Student: The target is Flowering-promoting factor 1-like protein 3, from Triticeae.

Target sequence: MSGSGSGSGVWVFKNGVMQLQPEQPAAGRKALLYVPTGERMTTLELLERRLGAHGWERYYENRDIVQLHRRDGGIDLISLPRDFTKFRSTHMYDVVLKNRDSFKVVDVPT

Starting nanobody: QLQLVESGGGLVQAGGSMRLSCAASGFISNAVVGWHRQAPGKQRELVAKILGGITYYDDSVKGRFTISRDNTKNTVYLQMNSLKVEDTAVYYCAAVVYEGIGSRYYWGQGTQVTVSS

Predicted complex (target, then binder):
């Protein structure tokens, strides 16, 4: 096992020795689905492409975020982390709220 | 906390002009700012918005209304020309500001515009 510090697994006693077991993902993880295709949004590129099909385009970006707006869709903004490993359920529900019939949040097993 | 205060509304005859102001208590140069209106018994609808140098207008006001922003005064304007009786409504200023993971919406209290024939 890798001996990484933070976020390391749980020590267990097995077969007469202490072993580090990797931490399992928490139950009830969320994913964002694109309803028309059933795709999970796994990358910024994919999510942005699907949002683009619904009129979303970049307004602002920096190292940390990409910010999207719709030219004709009111004053709403969508802010996405550029590092998609930071894409959380809060972002997912915001996307659903602003694109009511096109996306949904689902639970995925761990 | 951002506060938005609308001003400039009132009574005007059809064909006239009026300028609304939306003064913000803080920095809004990177915000989406929009003017909405709500006529009696109708839903609030977007009239115009400004985002950086990009503007959008509802078809019912194109060519008659102009939205603009003065970043030195943190103020957004709606110049309304060739006003019609159907433009009568409460006009609301709104801003969307990025705050961490999501966006935060701020609304003014509204200003009444009444267009008489």
């Amino acid at each position: 096992m890798s001996g990484s510090g933070s976020g390391s697994g749980v020590w267990v006693f097995k077969n007469g020795v202490m072993q580090l077991q990797p931490e399992q993902p928490a139950a009830g993880r969320k994913a964002l689905l694109y309803v028309p295709t059933g795709e999970r949004m796994t990358t910024l590129e994919l999510l942005e492409r699907r949002l683009g099909a619904h009129g979303w385009e970049r307004y602002y970006e920096n190292r940390d975020i990409v910010q999207l707006h719709r030219r004709d869709g009111g004053i709403d903004l969508i802010s996405l982390p550029r590092d998609f490993t930071k894409f959380r359920s809060t972002h997912m529900y915001d996307v659903v709220l602003k694109n009511r019939d096109s996306f949904k949040v689902v639970d995925v097993p761990t | 906390q951002l506060q938005l205060v609308e001003s400039g509304g009132g009574l005007v005859q059809a064909g006239g002009s009026m300028r609304l102001s939306c003064a913000a208590s803080g920095f809004i140069s990177n915000a989406v700012v929009g003017w909405h209106r709500q006529a009696p018994g109708k839903q609030r609808e977007l009239v115009a918005k400004i985002l950086g140098g990009i503007t959008y207008y509802d078809d019912s006001v194109k060519g008659r209304f102009t939205i603009s922003r003065d970043n030195t005064k943190n103020t957004v304007y709606l110049q309304m020309n060739s006003l019609k009786v159907e433009d009568t409504a409460v006009y609301y200023c709104a801003a969307v500001v990025y705050e961490g993971i999501g966006s935060r919406y701020y609304w003014g209290q509204g200003t009444q515009v009444t267009v008489s024939s």

Tutor: The structures and binding effects discussed here are all predicted, and none is an experimental measurement.

Student: Numbering each chain sequentially, the first round makes N30L in the binder's CDR1. What happens?

Tutor: The starting design has no reliable placement on the target, so N30 has no known partners. The change ranks about the same. The leucine version cannot be placed with confidence either, and the starting design remains the current lead.

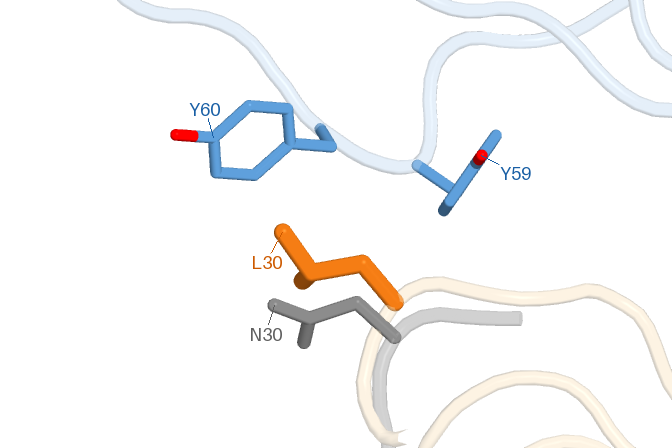
N30L near target Y59 and Y60, with the old side chain in gray, the new one in orange and target residues in blue. Throughout, dashed lines are the polar contacts of just the one model drawn; only those that persist from model to model count as bonds in the text.

Student: What about V96A, in CDR3?

Tutor: The contacts of V96 are likewise uncertain. Alanine comes out ahead in the prediction, and this design becomes the current lead. The binder now has a defined position, with A96 against target I75 and L77. A smaller side chain may let those hydrophobic residues settle closer to the binder.

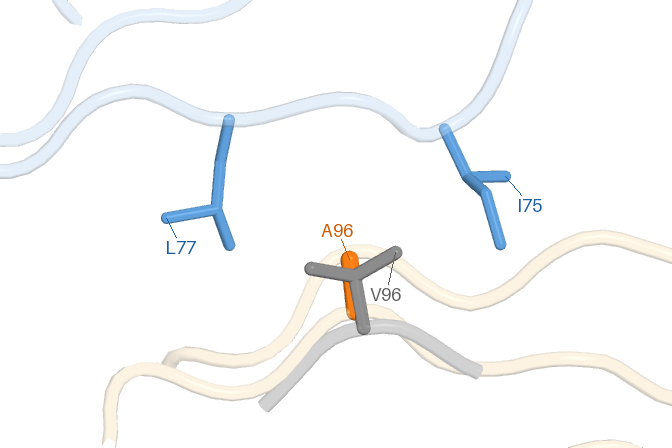
V96A with target I75 and L77.

Student: With A96 in place, how does G100T in CDR3 fare?

Tutor: G100 makes no consistent contact with the target. Threonine ranks worse and is dropped. The binder's placement becomes uncertain, so contacts offer no explanation, though the loop may need glycine's backbone freedom.

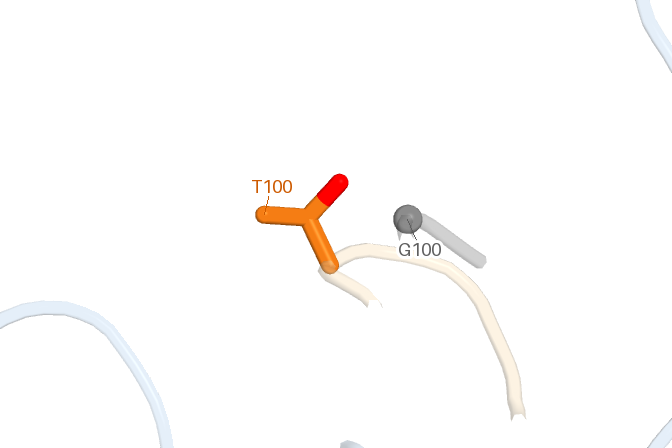
G100T, with no target residue near enough to show.

Student: And Y105L, further along CDR3?

Tutor: Y105 rests against target I75 and D76 and hydrogen-bonds to D76. Predicted affinity falls, so tyrosine stays. No dependable arrangement emerges for the variant. Leucine has neither the broad ring nor the hydroxyl, and either loss could matter.

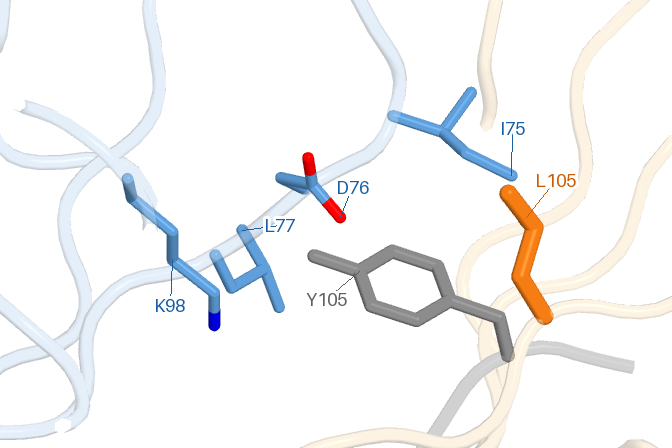
Y105L with target I75, D76, L77 and K98.

Student: What does Y56H do in CDR2?

Tutor: Y56 hydrogen-bonds to target E57 and lies against target H69 and R71. The calculation disfavors histidine, and the current lead stands. Again the complex is too uncertain to read. Perhaps the shorter side chain cannot span the same partners.

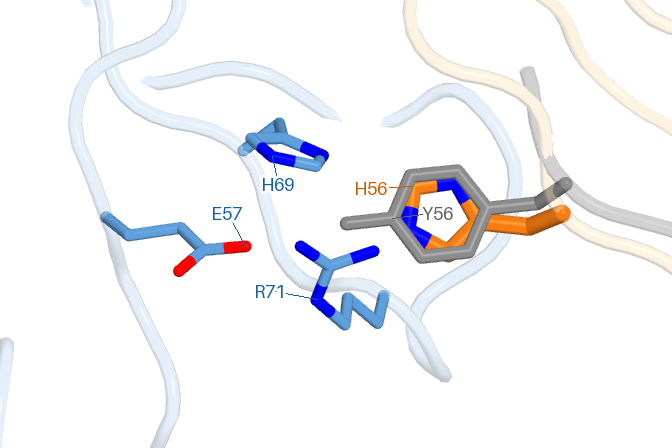
Y56H with target E57, H69 and R71.

Student: Back at binder position 105, what about Y105K?

Tutor: This replaces the tyrosine that touches target I75 and hydrogen-bonds to D76. It comes out behind in the prediction and is set aside. Lysine still meets I75 and forms a salt bridge with D76, but binder N30 loses contact with target Y60. Pairing the charges apparently does not make up for a rigid aromatic ring.

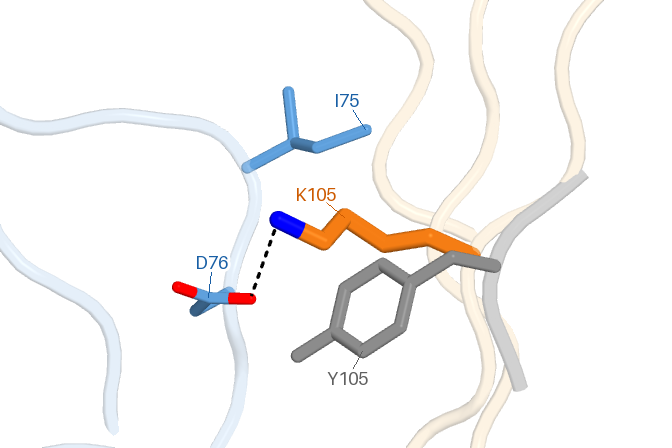
Y105K with target I75 and D76, the old binder superimposed on the new pose.

Student: How about A95I, at the base of CDR3?

Tutor: A95 only grazes target I75. Isoleucine ranks worse and is not kept. Despite its size, it also only grazes I75, while neighboring binder A96 loses its contact with target L77. The extra bulk may shift the loop without adding useful packing.

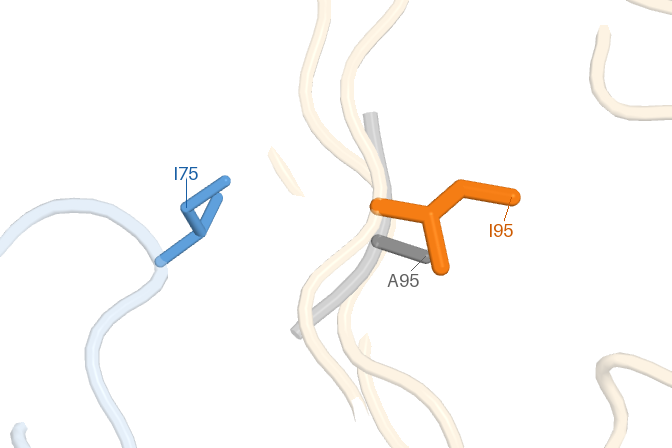
A95I beside target I75.

Student: What comes of Y98L in CDR3?

Tutor: Y98 sits against target I65 and S79. Predicted affinity rises, and Y98L joins V96A in the current lead. Leucine nestles among target Q67, L77, I78 and S79. Elsewhere, binder N30, V32 and A96 lose contact with target Y60, Y59 and L77, respectively. A compact, branched hydrophobe probably fits this partly nonpolar patch well enough to outweigh those losses.

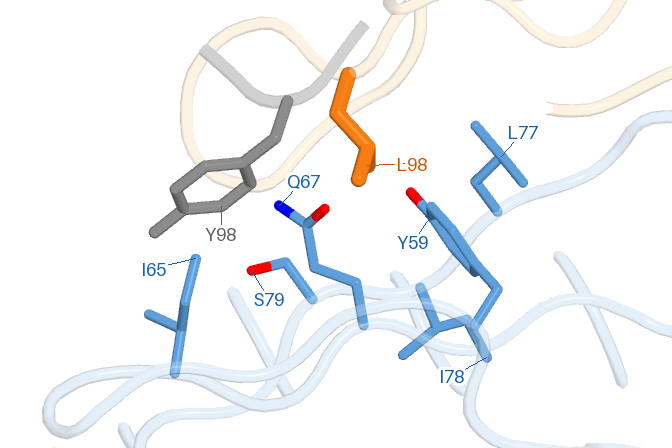
Y98L with target I65, Q67, L77, I78 and S79.

Student: On that background, what is the effect of I101N in CDR3?

Tutor: I101 leans on the target's helical residues T90, H91 and D94. Asparagine is disfavored by the calculation, so isoleucine remains. N101 reaches only T90, and binder Y56 parts from target R71. A polar amide likely covers this helix surface less well than a hydrocarbon side chain.

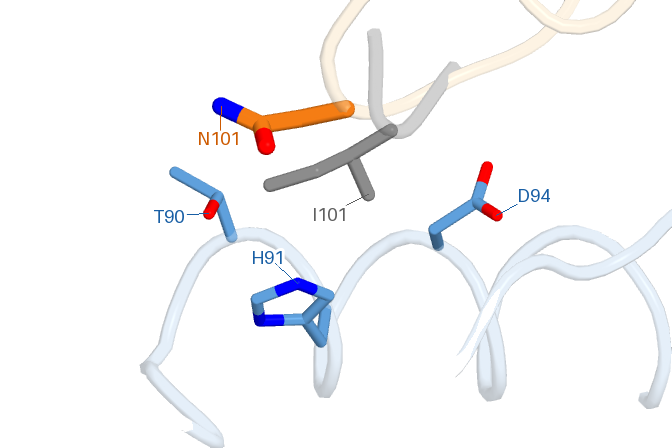
I101N with target T90, H91 and D94.

Student: And L51V in CDR2?

Tutor: L51 contacts target Y59 and H69. The valine design ranks worse and is discarded. It keeps both partners, while binder L46 gains contact with target G73 and binder K49 gains a hydrogen bond to target H69. However, binder L98 loses target I78. The shorter side chain may reseat the binder at the expense of CDR3 packing, although these mixed shifts do not settle the cause.

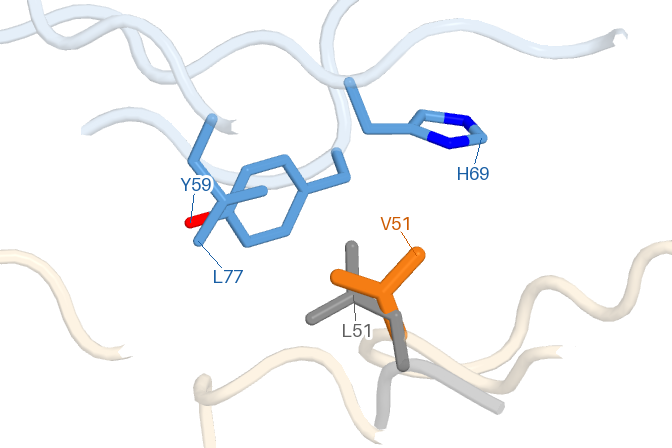
L51V with target Y59, H69 and L77.

Student: What happens with I101F in CDR3?

Tutor: The starting point is again isoleucine against target T90, H91 and D94. Predicted affinity falls, leaving the current lead as it is. Phenylalanine touches only T90. Since a polar residue and a large nonpolar one lose the same partners, shape seems to count here, and hydrophobicity alone looks insufficient.

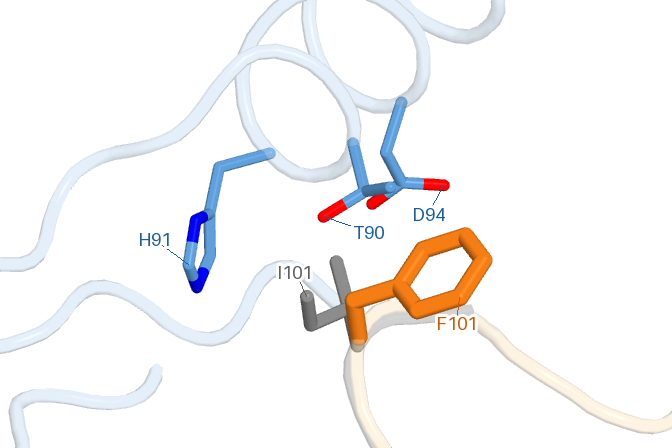
I101F with target T90, H91 and D94.

Student: Next door in the loop, how does G102I do?

Tutor: G102 has only glancing contact with target D94 and K98. The calculation favors isoleucine, so G102I is carried forward with V96A and Y98L. I102 merely brushes target T90 and D94, which does not explain the gain. It might restrict the loop to a useful shape, but that is conjecture.

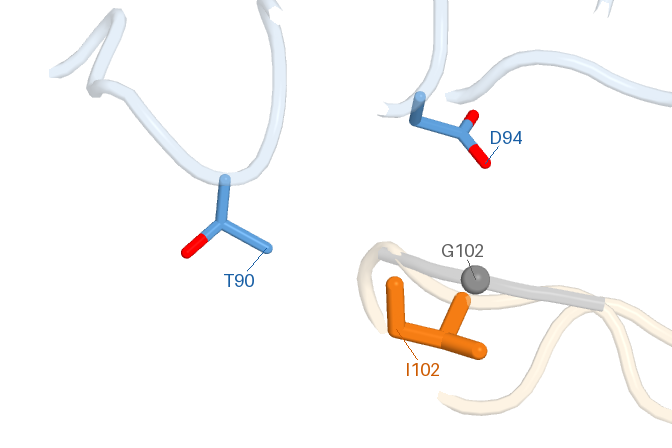
G102I with target T90 and D94.

Student: With I102 beside it, what does I101T do?

Tutor: In the current lead, I101 rests on target T90 and H91. Threonine comes out behind in the prediction and is dropped. It touches H91 and hydrogen-bonds to it, but gives up the packing on T90. Threonine branches like isoleucine, so the loss may reflect its shorter reach and smaller nonpolar surface.

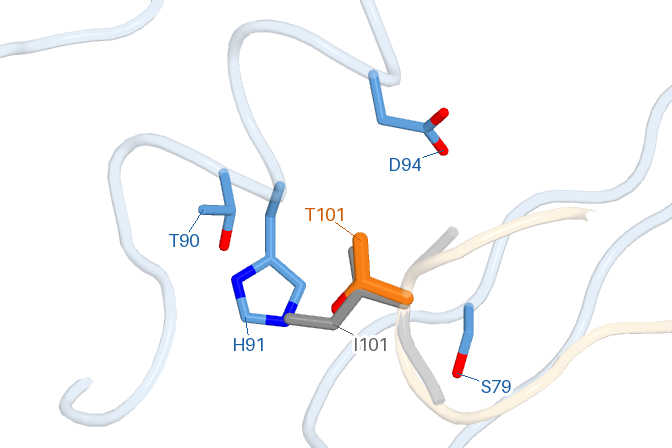
I101T with target S79, T90, H91 and D94.

Student: What about L98S in CDR3?

Tutor: L98 lies among target Q67, L77, I78 and S79. Predicted affinity falls sharply, and leucine stays. Serine hydrogen-bonds to Q67 and S79 but leaves L77 and I78. Binder A96 regains target L77, while binder S103 loses its hydrogen bond to target K98. Taken with the tyrosine result, this suggests that the site prefers a medium-sized nonpolar filling, which new hydrogen bonds do not replace.

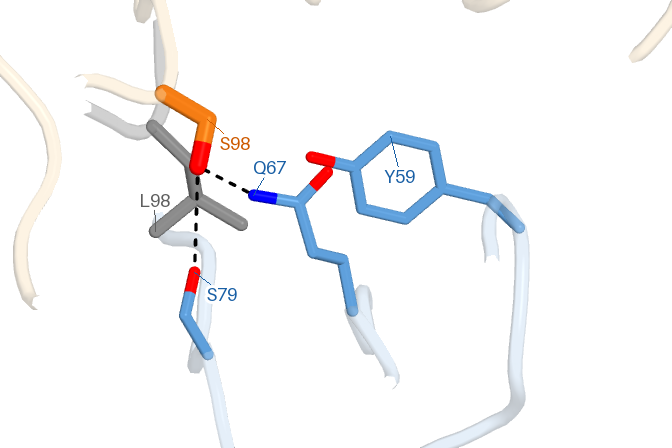
L98S with target Y59, Q67 and S79, the old binder superimposed on the new pose.

Student: How does Y105L fare now that the binder carries L98 and I102?

Tutor: Here Y105 contacts target I75 and hydrogen-bonds to D76. The variant ranks far worse, so tyrosine is retained. Leucine still touches I75 but cannot make the hydrogen bond, and binder L98 loses target Q67, L77 and I78. Binder I102 does gain packing against target D94. Tyrosine plausibly helps hold the rest of CDR3 in position, which would also fit the earlier leucine and lysine results.

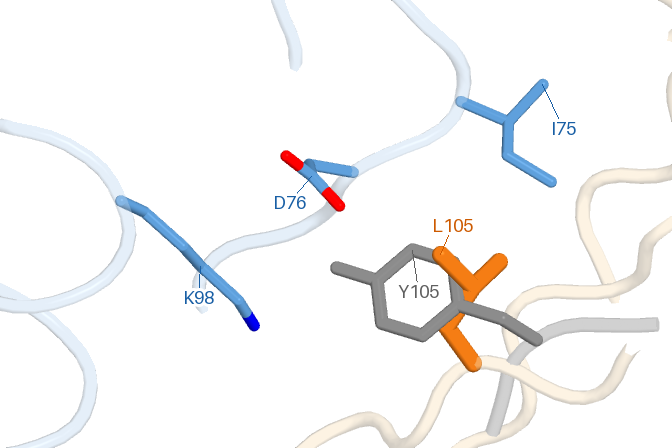
Y105L with target I75, D76 and K98.

Student: And S103N, also in CDR3?

Tutor: S103 hydrogen-bonds to target K98 and to the backbone of target L77. Asparagine is strongly disfavored by the calculation and is not adopted. It trades both bonds for packing on L77 and a hydrogen bond to target S79. Binder V32, A96 and I102 gain contact with target Y59, L77 and D94, respectively, while binder I54, Y56 and A96 lose target H69, D72 and I75. Serine probably suits a tight spot by the target backbone, where a longer side chain makes the interface shift.

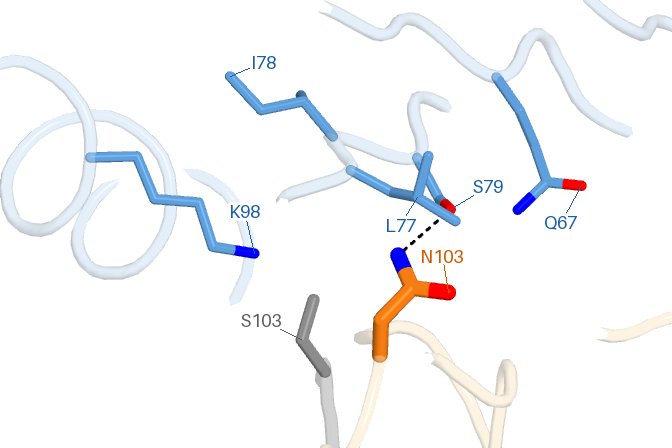
S103N with target Q67, L77, I78, S79 and K98.

Student: Which design is best overall?

Tutor: It is V96A+Y98L+G102I, which ranks far better than the start. Confidence in its predicted interface is moderate.

Final sequence: QLQLVESGGGLVQAGGSMRLSCAASGFISNAVVGWHRQAPGKQRELVAKILGGITYYDDSVKGRFTISRDNTKNTVYLQMNSLKVEDTAVYYCAAAVLEGIISRYYWGQGTQVTVSS

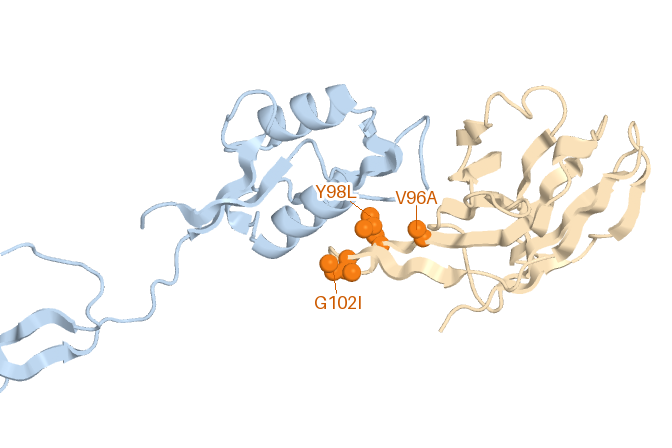
The final complex, with the target in pale blue, the binder in pale orange and the side chains of V96A+Y98L+G102I as orange spheres.

Student: So what does this target want from a binder?

Tutor: The predictions favor close nonpolar packing along the target stretch from I75 to S79, supported by well-placed hydrogen bonds. Target I75 is surrounded by binder V32, H36, K49, A96 and Y105. Binder K49 also hydrogen-bonds to the backbone of target R70, G73 and G74, and binder L46 meets G74, though no round tests V32, H36, L46 or K49.

In the binder's CDR3, the calculation prefers a small alanine at 96, leucine at 98 against target L77 and I78, and isoleucine at 101 against target T90 and H91. It favors serine at 103 for bonding to target K98 and the L77 backbone, and tyrosine at 105 for joining target I75 and D76. Isoleucine at 102 and glycine at 100 are preferred for reasons the contacts leave open. In CDR2, it favors leucine at 51 against target Y59 and H69, and tyrosine at 56, which ends up against target D72.

The predictions argue most strongly against shrinking binder L98 to serine, lengthening S103 to asparagine or swapping Y105 for leucine. They also discourage bulk at 95 and polar or aromatic replacements at 101. In these predictions, a new hydrogen bond or salt bridge does not compensate for giving up a side chain that already fits.